Engineer: The target is a WG repeat-containing protein from Myxococcaceae, possibly one domain of it.

Target sequence: MSATRYGFIDKKGAQVIEPRFEAVNGGFSEGLAAAKEGGLFGYVHPDGSWALTPRFASAQPFTHGRAVVLNAG

Starting minibinder: GYYPPAGSYDDGTYRFMVNEDDPDKYVLQFNFGGLPAPLPITKEELKKIKDIRPEVKDGVLTITIPLEDNTVYTVTIDDKNKTVTITKEKVSN

A model of the two together, with the target as the first chain:
Amino acid sequence: MSATRYGFIDKKGAQVIEPRFEAVNGGFSEGLAAAKEGGLFGYVHPDGSWALTPRFASAQPFTHGRAVVLNAG
Amino acid sequence: GYYPPAGSYDDGTYRFMVNEDDPDKYVLQFNFGGLPAPLPITKEELKKIKDIRPEVKDGVLTITIPLEDNTVYTVTIDDKNKTVTITKEKVSN
Repeated sequence: MSATRYGFIDKKGAQVIEPRFEAVNGGFSEGLAAAKEGGLFGYVHPDGSWALTPRFASAQPFTHGRAVVLNAG
Repeated sequence: GYYPPAGSYDDGTYRFMVNEDDPDKYVLQFNFGGLPAPLPITKEELKKIKDIRPEVKDGVLTITIPLEDNTVYTVTIDDKNKTVTITKEKVSN
């Protein structure tokens, strides 16, 4: 079974983050994006580093300084 | 609860995806309201993108994507009427 990988580009088509994640939920919002790696969602900076390492069963984009998440377990 | 993904086009970043079995074919995944709009695009076309120009007017998102070879993709997402239109046009200078 083939795997689909998600990444991000800028408006010039240049890769901001290479195809890497198992899933993403929305795009960047308030500087962070919800992205799935290793079966769990975390929040990634535009440079590809984790602001919050994968730890959630589900994760919504940030709005108004908050995000709705579902913890694993 | 689950909410539909919210995209922000104001920050100038866009998600894309590739299937590992066909690494030369990408999808630019756009959303407006609750309506997804996948745009299939080749790896070579991605390299030629000059700009991605989203505009919202009267509840309709129109995304214009000119390429260096004068190809223009237009993605129109009308969440009220539940329509998605994708056009590809080669234009003259």

Analyst: All structures and binding outcomes here are predictions, with no affinity measurements behind them.

Engineer: What do the binder mutations F16K and L46P do?

Analyst: The predicted effect is strongly negative, and no reliable pose emerges. In the starting binder, F16 sits in the first strand, pairs its backbone with target G7 and contacts target F8, I9, Q15 and P19. L46 meets target I9 from the second helix. Lysine puts charge in a largely nonpolar site and proline can break a helix, so either could be responsible.

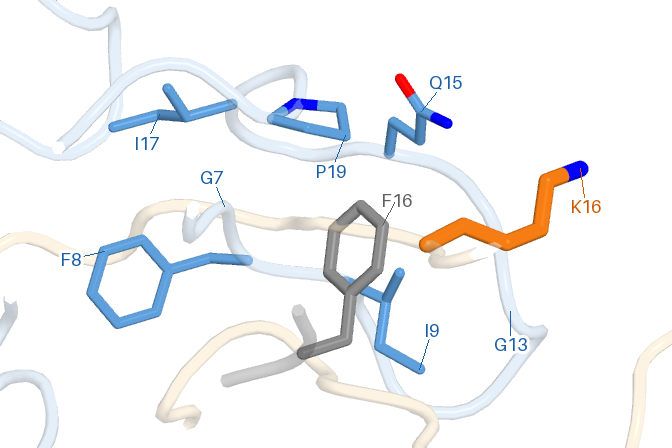
F16K, laid onto the earlier pose near target F8, I9 and P19, with the old side chain gray, the new one orange and target residues blue. Only one of the repeated predictions is pictured each time, with dashes for its possible hydrogen bonds; the description keeps to bonds found in a majority of the models.

Engineer: What about R15K with E20Y?

Analyst: That variant scores below the start. Lysine keeps arginine's contacts with target F8 and V24 but loses G26. In the loop after the strand, tyrosine gives up glutamate's salt bridge to target R5 and its packing against A3. The pose also moves, so the cause is hard to assign.

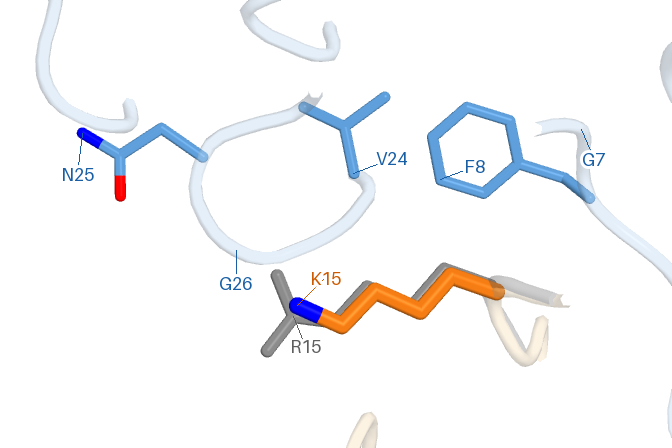
R15K beside target F8, V24 and G26.

Engineer: And T13I, just before the first strand?

Analyst: It is computed to be favorable and becomes the running best. Threonine only grazes the target, whereas isoleucine rests against target F8, F28 and P46. A larger, nonpolar side chain probably suits that hydrophobic patch.

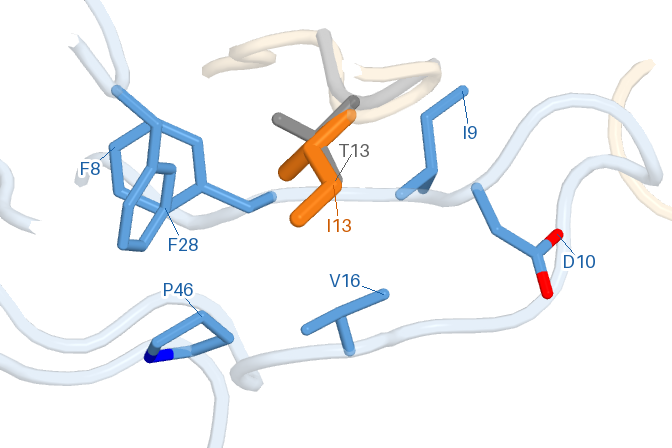
T13I among target F8, F28 and P46.

Engineer: How do Y14V and R15Y fare on that background?

Analyst: They score far below the running best. Valine keeps the backbone hydrogen bond to target I9 but loses the ring's contacts with target D10 and K11. Tyrosine at 15 contacts target Y6, F8, V24 and G27, without arginine's hydrogen bonds to the target backbone. Either change could carry the cost.

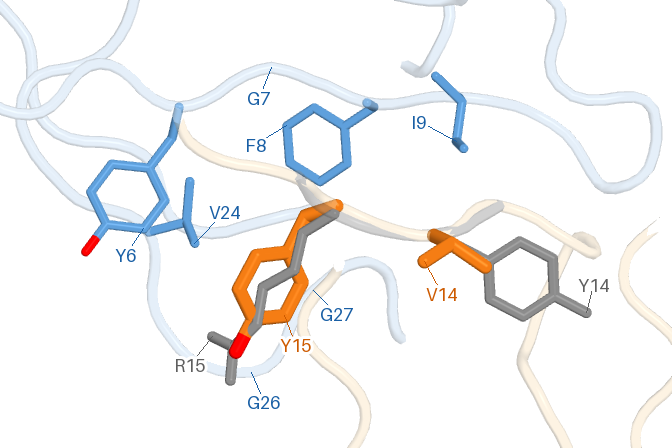
R15Y and Y14V, with target Y6, F8, I9 and V24.

Engineer: What does L46Y do alone?

Analyst: The variant is expected to be a much weaker binder. Tyrosine still meets target I9 and adds hydrogen bonds to target G13 and Q15, but binder I49 and K50 lose their contacts with target K12. The ring may be too bulky, pushing the neighboring loop away.

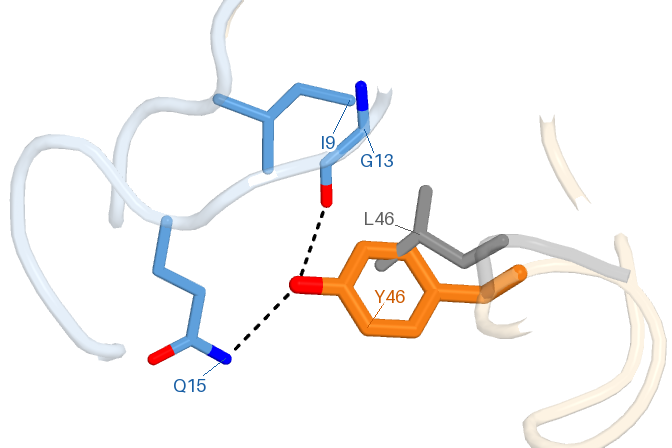
L46Y near target I9, G13 and Q15.

Engineer: Suppose D11Y and M17H go in together?

Analyst: The predicted effect is positive, and both carry forward. In the binder's first helix, aspartate hardly reaches target F28, while tyrosine lies against F28 and G31. Histidine contacts target T4 and Y6, as methionine does. Covering more nonpolar surface is a plausible explanation, though neither mutation is isolated.

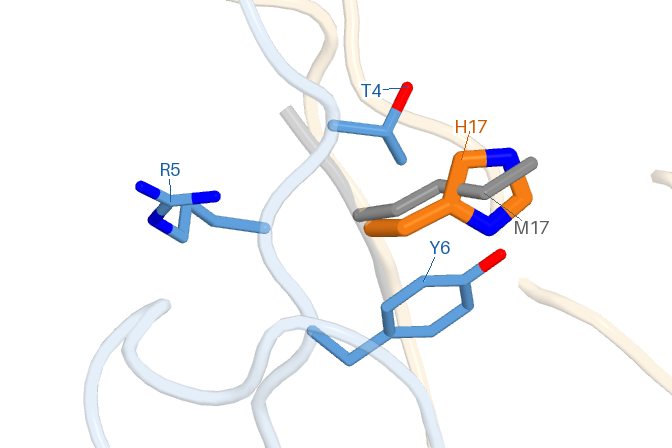
M17H beside target T4 and Y6.

Engineer: What happens with S8A and V18L?

Analyst: They are far inferior by the score. Alanine loses serine's faint contact with target F28. Leucine loses valine's backbone bond to target R5 and its packing with P19, and binder E20 stops pairing with target A3. That end of the strand seems to peel away, perhaps because leucine favors a strand less than beta-branched valine does.

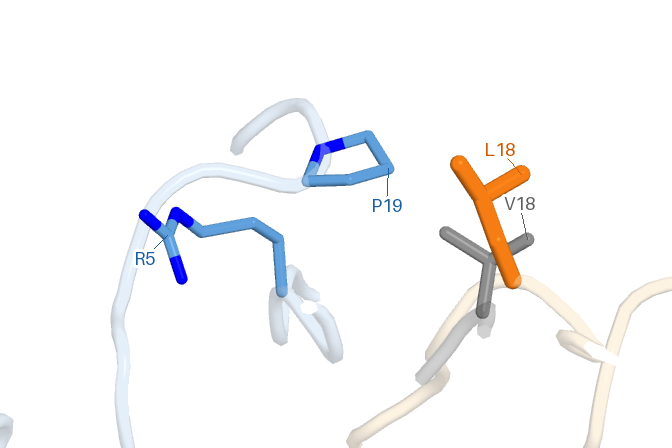
V18L near target R5 and P19.

Engineer: And R15P with E20I?

Analyst: This pair scores above the running best and replaces it. Proline sits against target F8 and G27, giving up arginine's contacts with V24 and G26. Isoleucine keeps the backbone pairing and packing with target A3, and binder Y14 gains a hydrogen bond to target K11. Proline often disrupts strands, but here the target pairs with its neighbors, so its rigidity may help. The credit belongs to the pair.

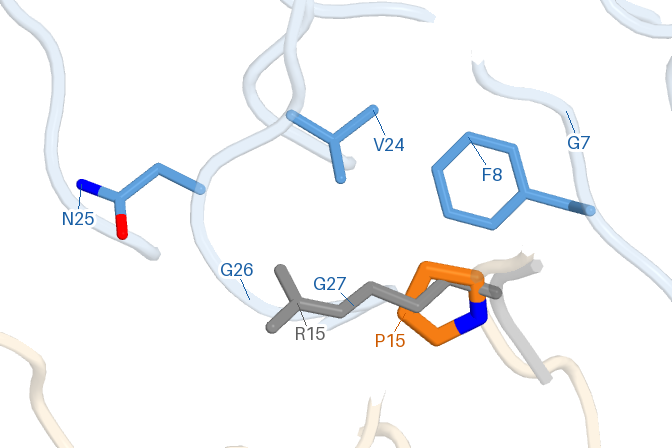
R15P beside target F8, G26 and G27.

Engineer: What do H17I and P54Q bring?

Analyst: The variant is computed to be highly unfavorable. Isoleucine still contacts target T4 and Y6, and glutamine, in the fourth strand, loses only proline's slight touch on target K11. Binder I13 and P15 slip off target P46 and G27, respectively, but the contacts don't readily explain so large a drop.

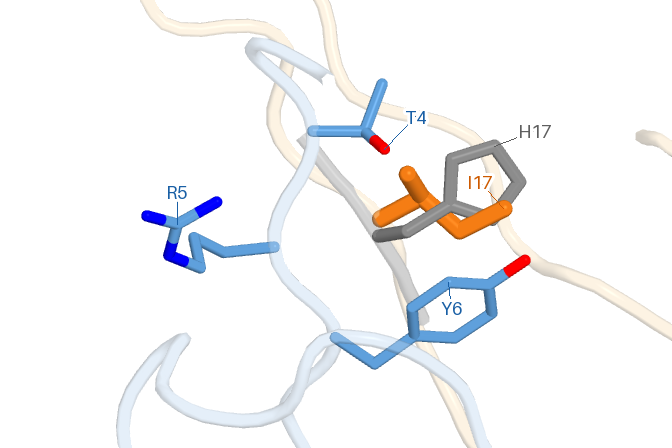
H17I next to target T4 and Y6.

Engineer: How about I13L with K50Y?

Analyst: The predicted effect is about neutral, so the running best stays. Leucine covers the same target patch of F8, V16, F28 and P46, suggesting either aliphatic shape fits. Tyrosine loses the loop's hydrogen bond to target K12, while binder D10 gains contacts along target F28 to E30. Gains and losses may cancel.

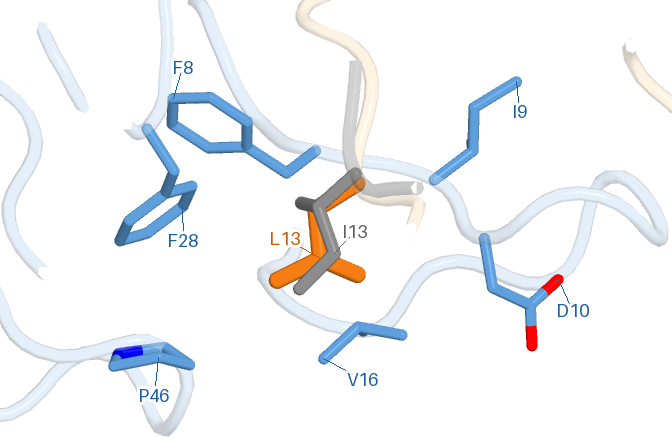
I13L among target F8, V16, F28 and P46.

Engineer: What about Y26D and D51A?

Analyst: A much weaker binder is expected. Binder Y26, in the second strand, only brushes target Q15, and aspartate makes no lasting contact. Position 51 stays marginal to target K11, though binder Y14, K50 and I52 each lose a hydrogen bond to target K11 or K12. The mutations may disturb the binder's own structure, but that is conjecture.

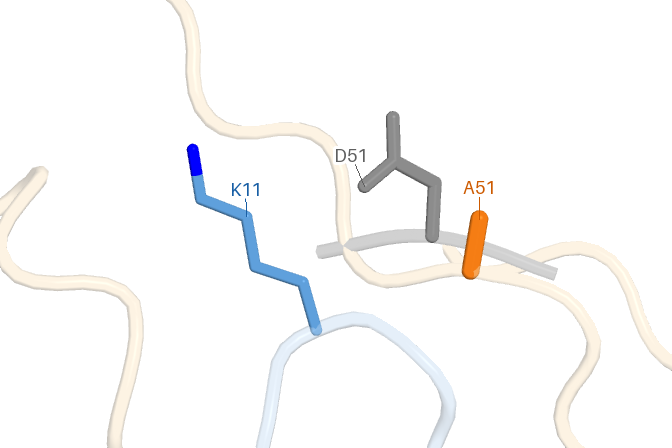
D51A near target K11.

Engineer: And Y11D together with I52F?

Analyst: They score far below the running best. Aspartate trades tyrosine's packing on target G31 and P46 for contact with S29 and hydrogen bonds to the E30 and G31 backbone. Phenylalanine contacts target I9 and K11 but loses isoleucine's backbone bonds to K11. Less nonpolar cover at 11 or crowding at 52 could each explain it.

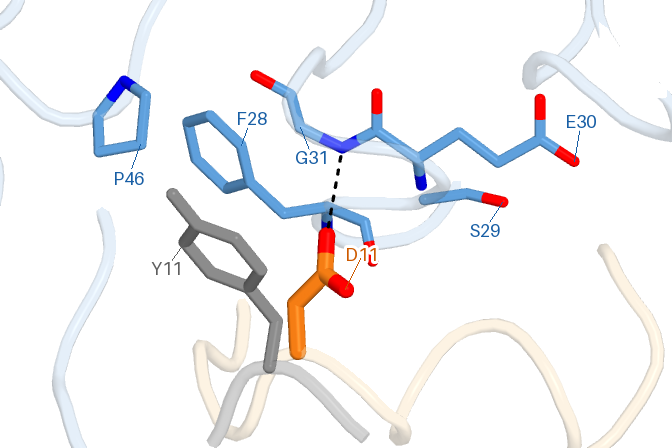
Y11D beside target F28, S29, E30, G31 and P46.

Engineer: What if K50Y is paired with L46Q?

Analyst: The variant scores about level with the running best, which is retained. Leucine by now only skims target I9, and glutamine forms a hydrogen bond to the target G13 backbone. Binder position 50 again loses its bond to target K12, and Y14 its bond to target K11, so neither looks essential.

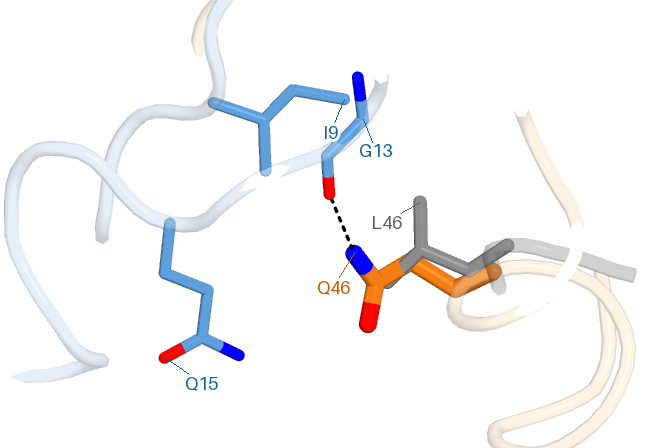
L46Q near target I9, G13 and Q15.

Engineer: Does I20Q change anything?

Analyst: It is computed to be roughly neutral and isn't kept. Glutamine preserves both backbone pairing and packing with target A3, so this position apparently doesn't require a hydrophobic side chain.

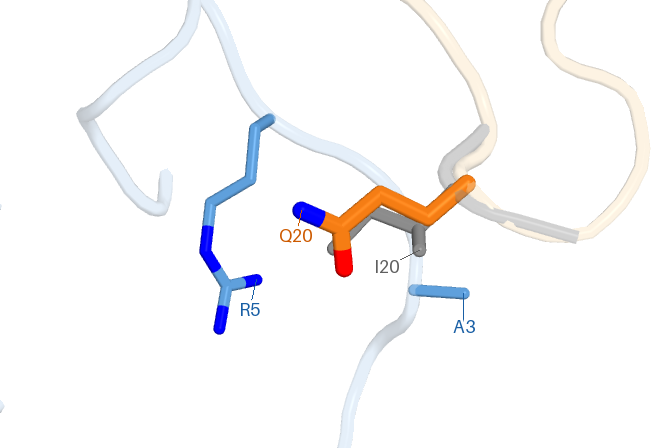
I20Q beside target A3 and R5.

Engineer: What about D21N and I52V?

Analyst: By the score they are about equal to the running best, which stands. Asparagine, like aspartate, scarcely meets target A3. Valine keeps isoleucine's backbone bonds and packing with target K11, so a smaller beta-branched residue seems sufficient.

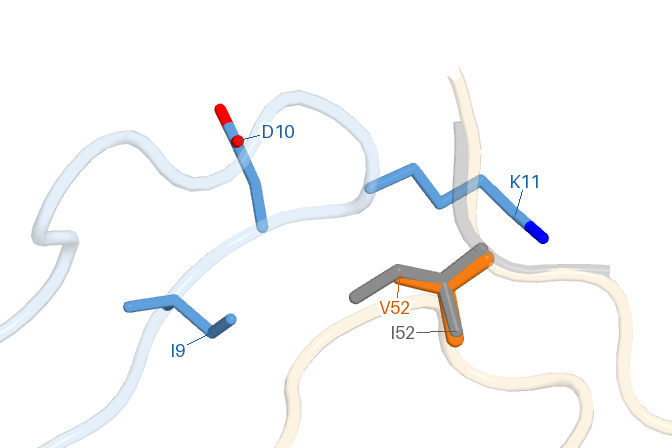
I52V next to target I9, D10 and K11.

Engineer: How do Y14F and H17F compare?

Analyst: Their predicted effect is negative. Phenylalanine at 14 keeps the backbone bond to target I9 and packs against D10 and K11, but lacks tyrosine's hydrogen bond to K11. At 17, the ring still meets target T4 and Y6. Since neutral variants also lose that hydrogen bond, it is an incomplete explanation.

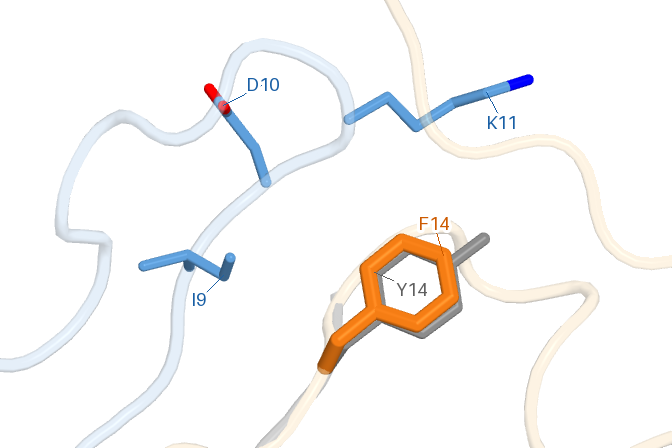
Y14F beside target I9, D10 and K11.

Engineer: And Y11V with I49W?

Analyst: That combination is computed to be very unfavorable. Valine only just reaches target F28, losing tyrosine's contacts with G31 and P46. Tryptophan keeps the packing with target K12 and G13 and bonds to the K11 backbone, but binder Y14, K50 and I52 each lose a hydrogen bond to that target loop. Position 11 may be too small, 49 too large, or both.

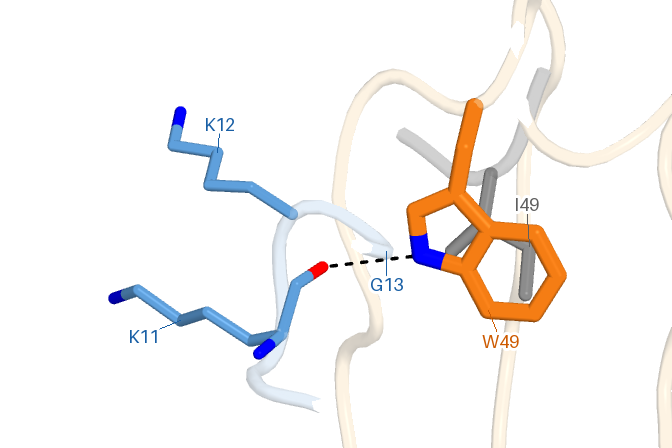
I49W near target K11, K12 and G13.

Engineer: Which design comes out on top?

Analyst: The one carrying D11Y, T13I, R15P, M17H and E20I. It is expected to be a much stronger binder than the start, with a confidently predicted interface.

Its sequence: GYYPPAGSYDYGIYPFHVNIDDPDKYVLQFNFGGLPAPLPITKEELKKIKDIRPEVKDGVLTITIPLEDNTVYTVTIDDKNKTVTITKEKVSN

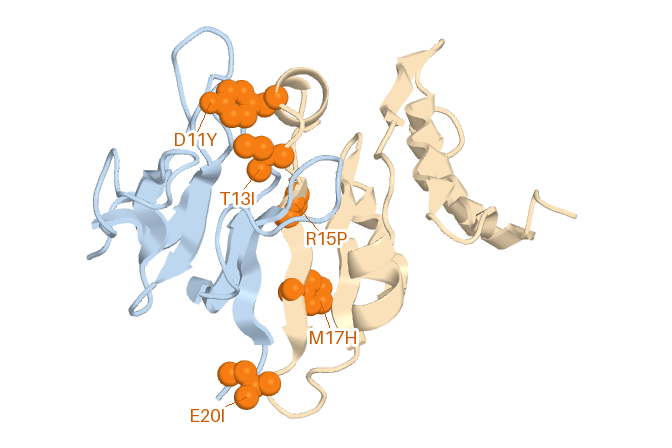
The final complex, with the target pale blue, the binder pale orange and side chains that differ from the start as orange spheres.

Engineer: What does this target want from a binder?

Analyst: The predictions favor an intact strand pairing, with binder Y14, F16, V18 and I20 bonding to the backbone of target I9, G7, R5 and A3, respectively. They favor aromatic side chains at 14 and 16 and valine at 18, while 20 accepts isoleucine or glutamine. Proline at 15 and histidine at 17 suit the face bearing target F8 and Y6, though each arrives with a partner mutation.

The clearest single gain is nonpolar cover of target F8, F28 and P46 by isoleucine at binder 13. Leucine appears to serve too, and tyrosine at 11 extends that cover. Against target K11 to G13, the predictions favor compact aliphatic residues at binder 49 and 52, preserving the backbone pairing of 52 with target K11.

They disfavor tyrosine at binder 46 and, with less certainty because these come in pairs, large rings at 49 or 52, charge at 16 and small side chains at 11 or 14. New hydrogen bonds are no assurance of a predicted gain when existing packing or pairing is lost.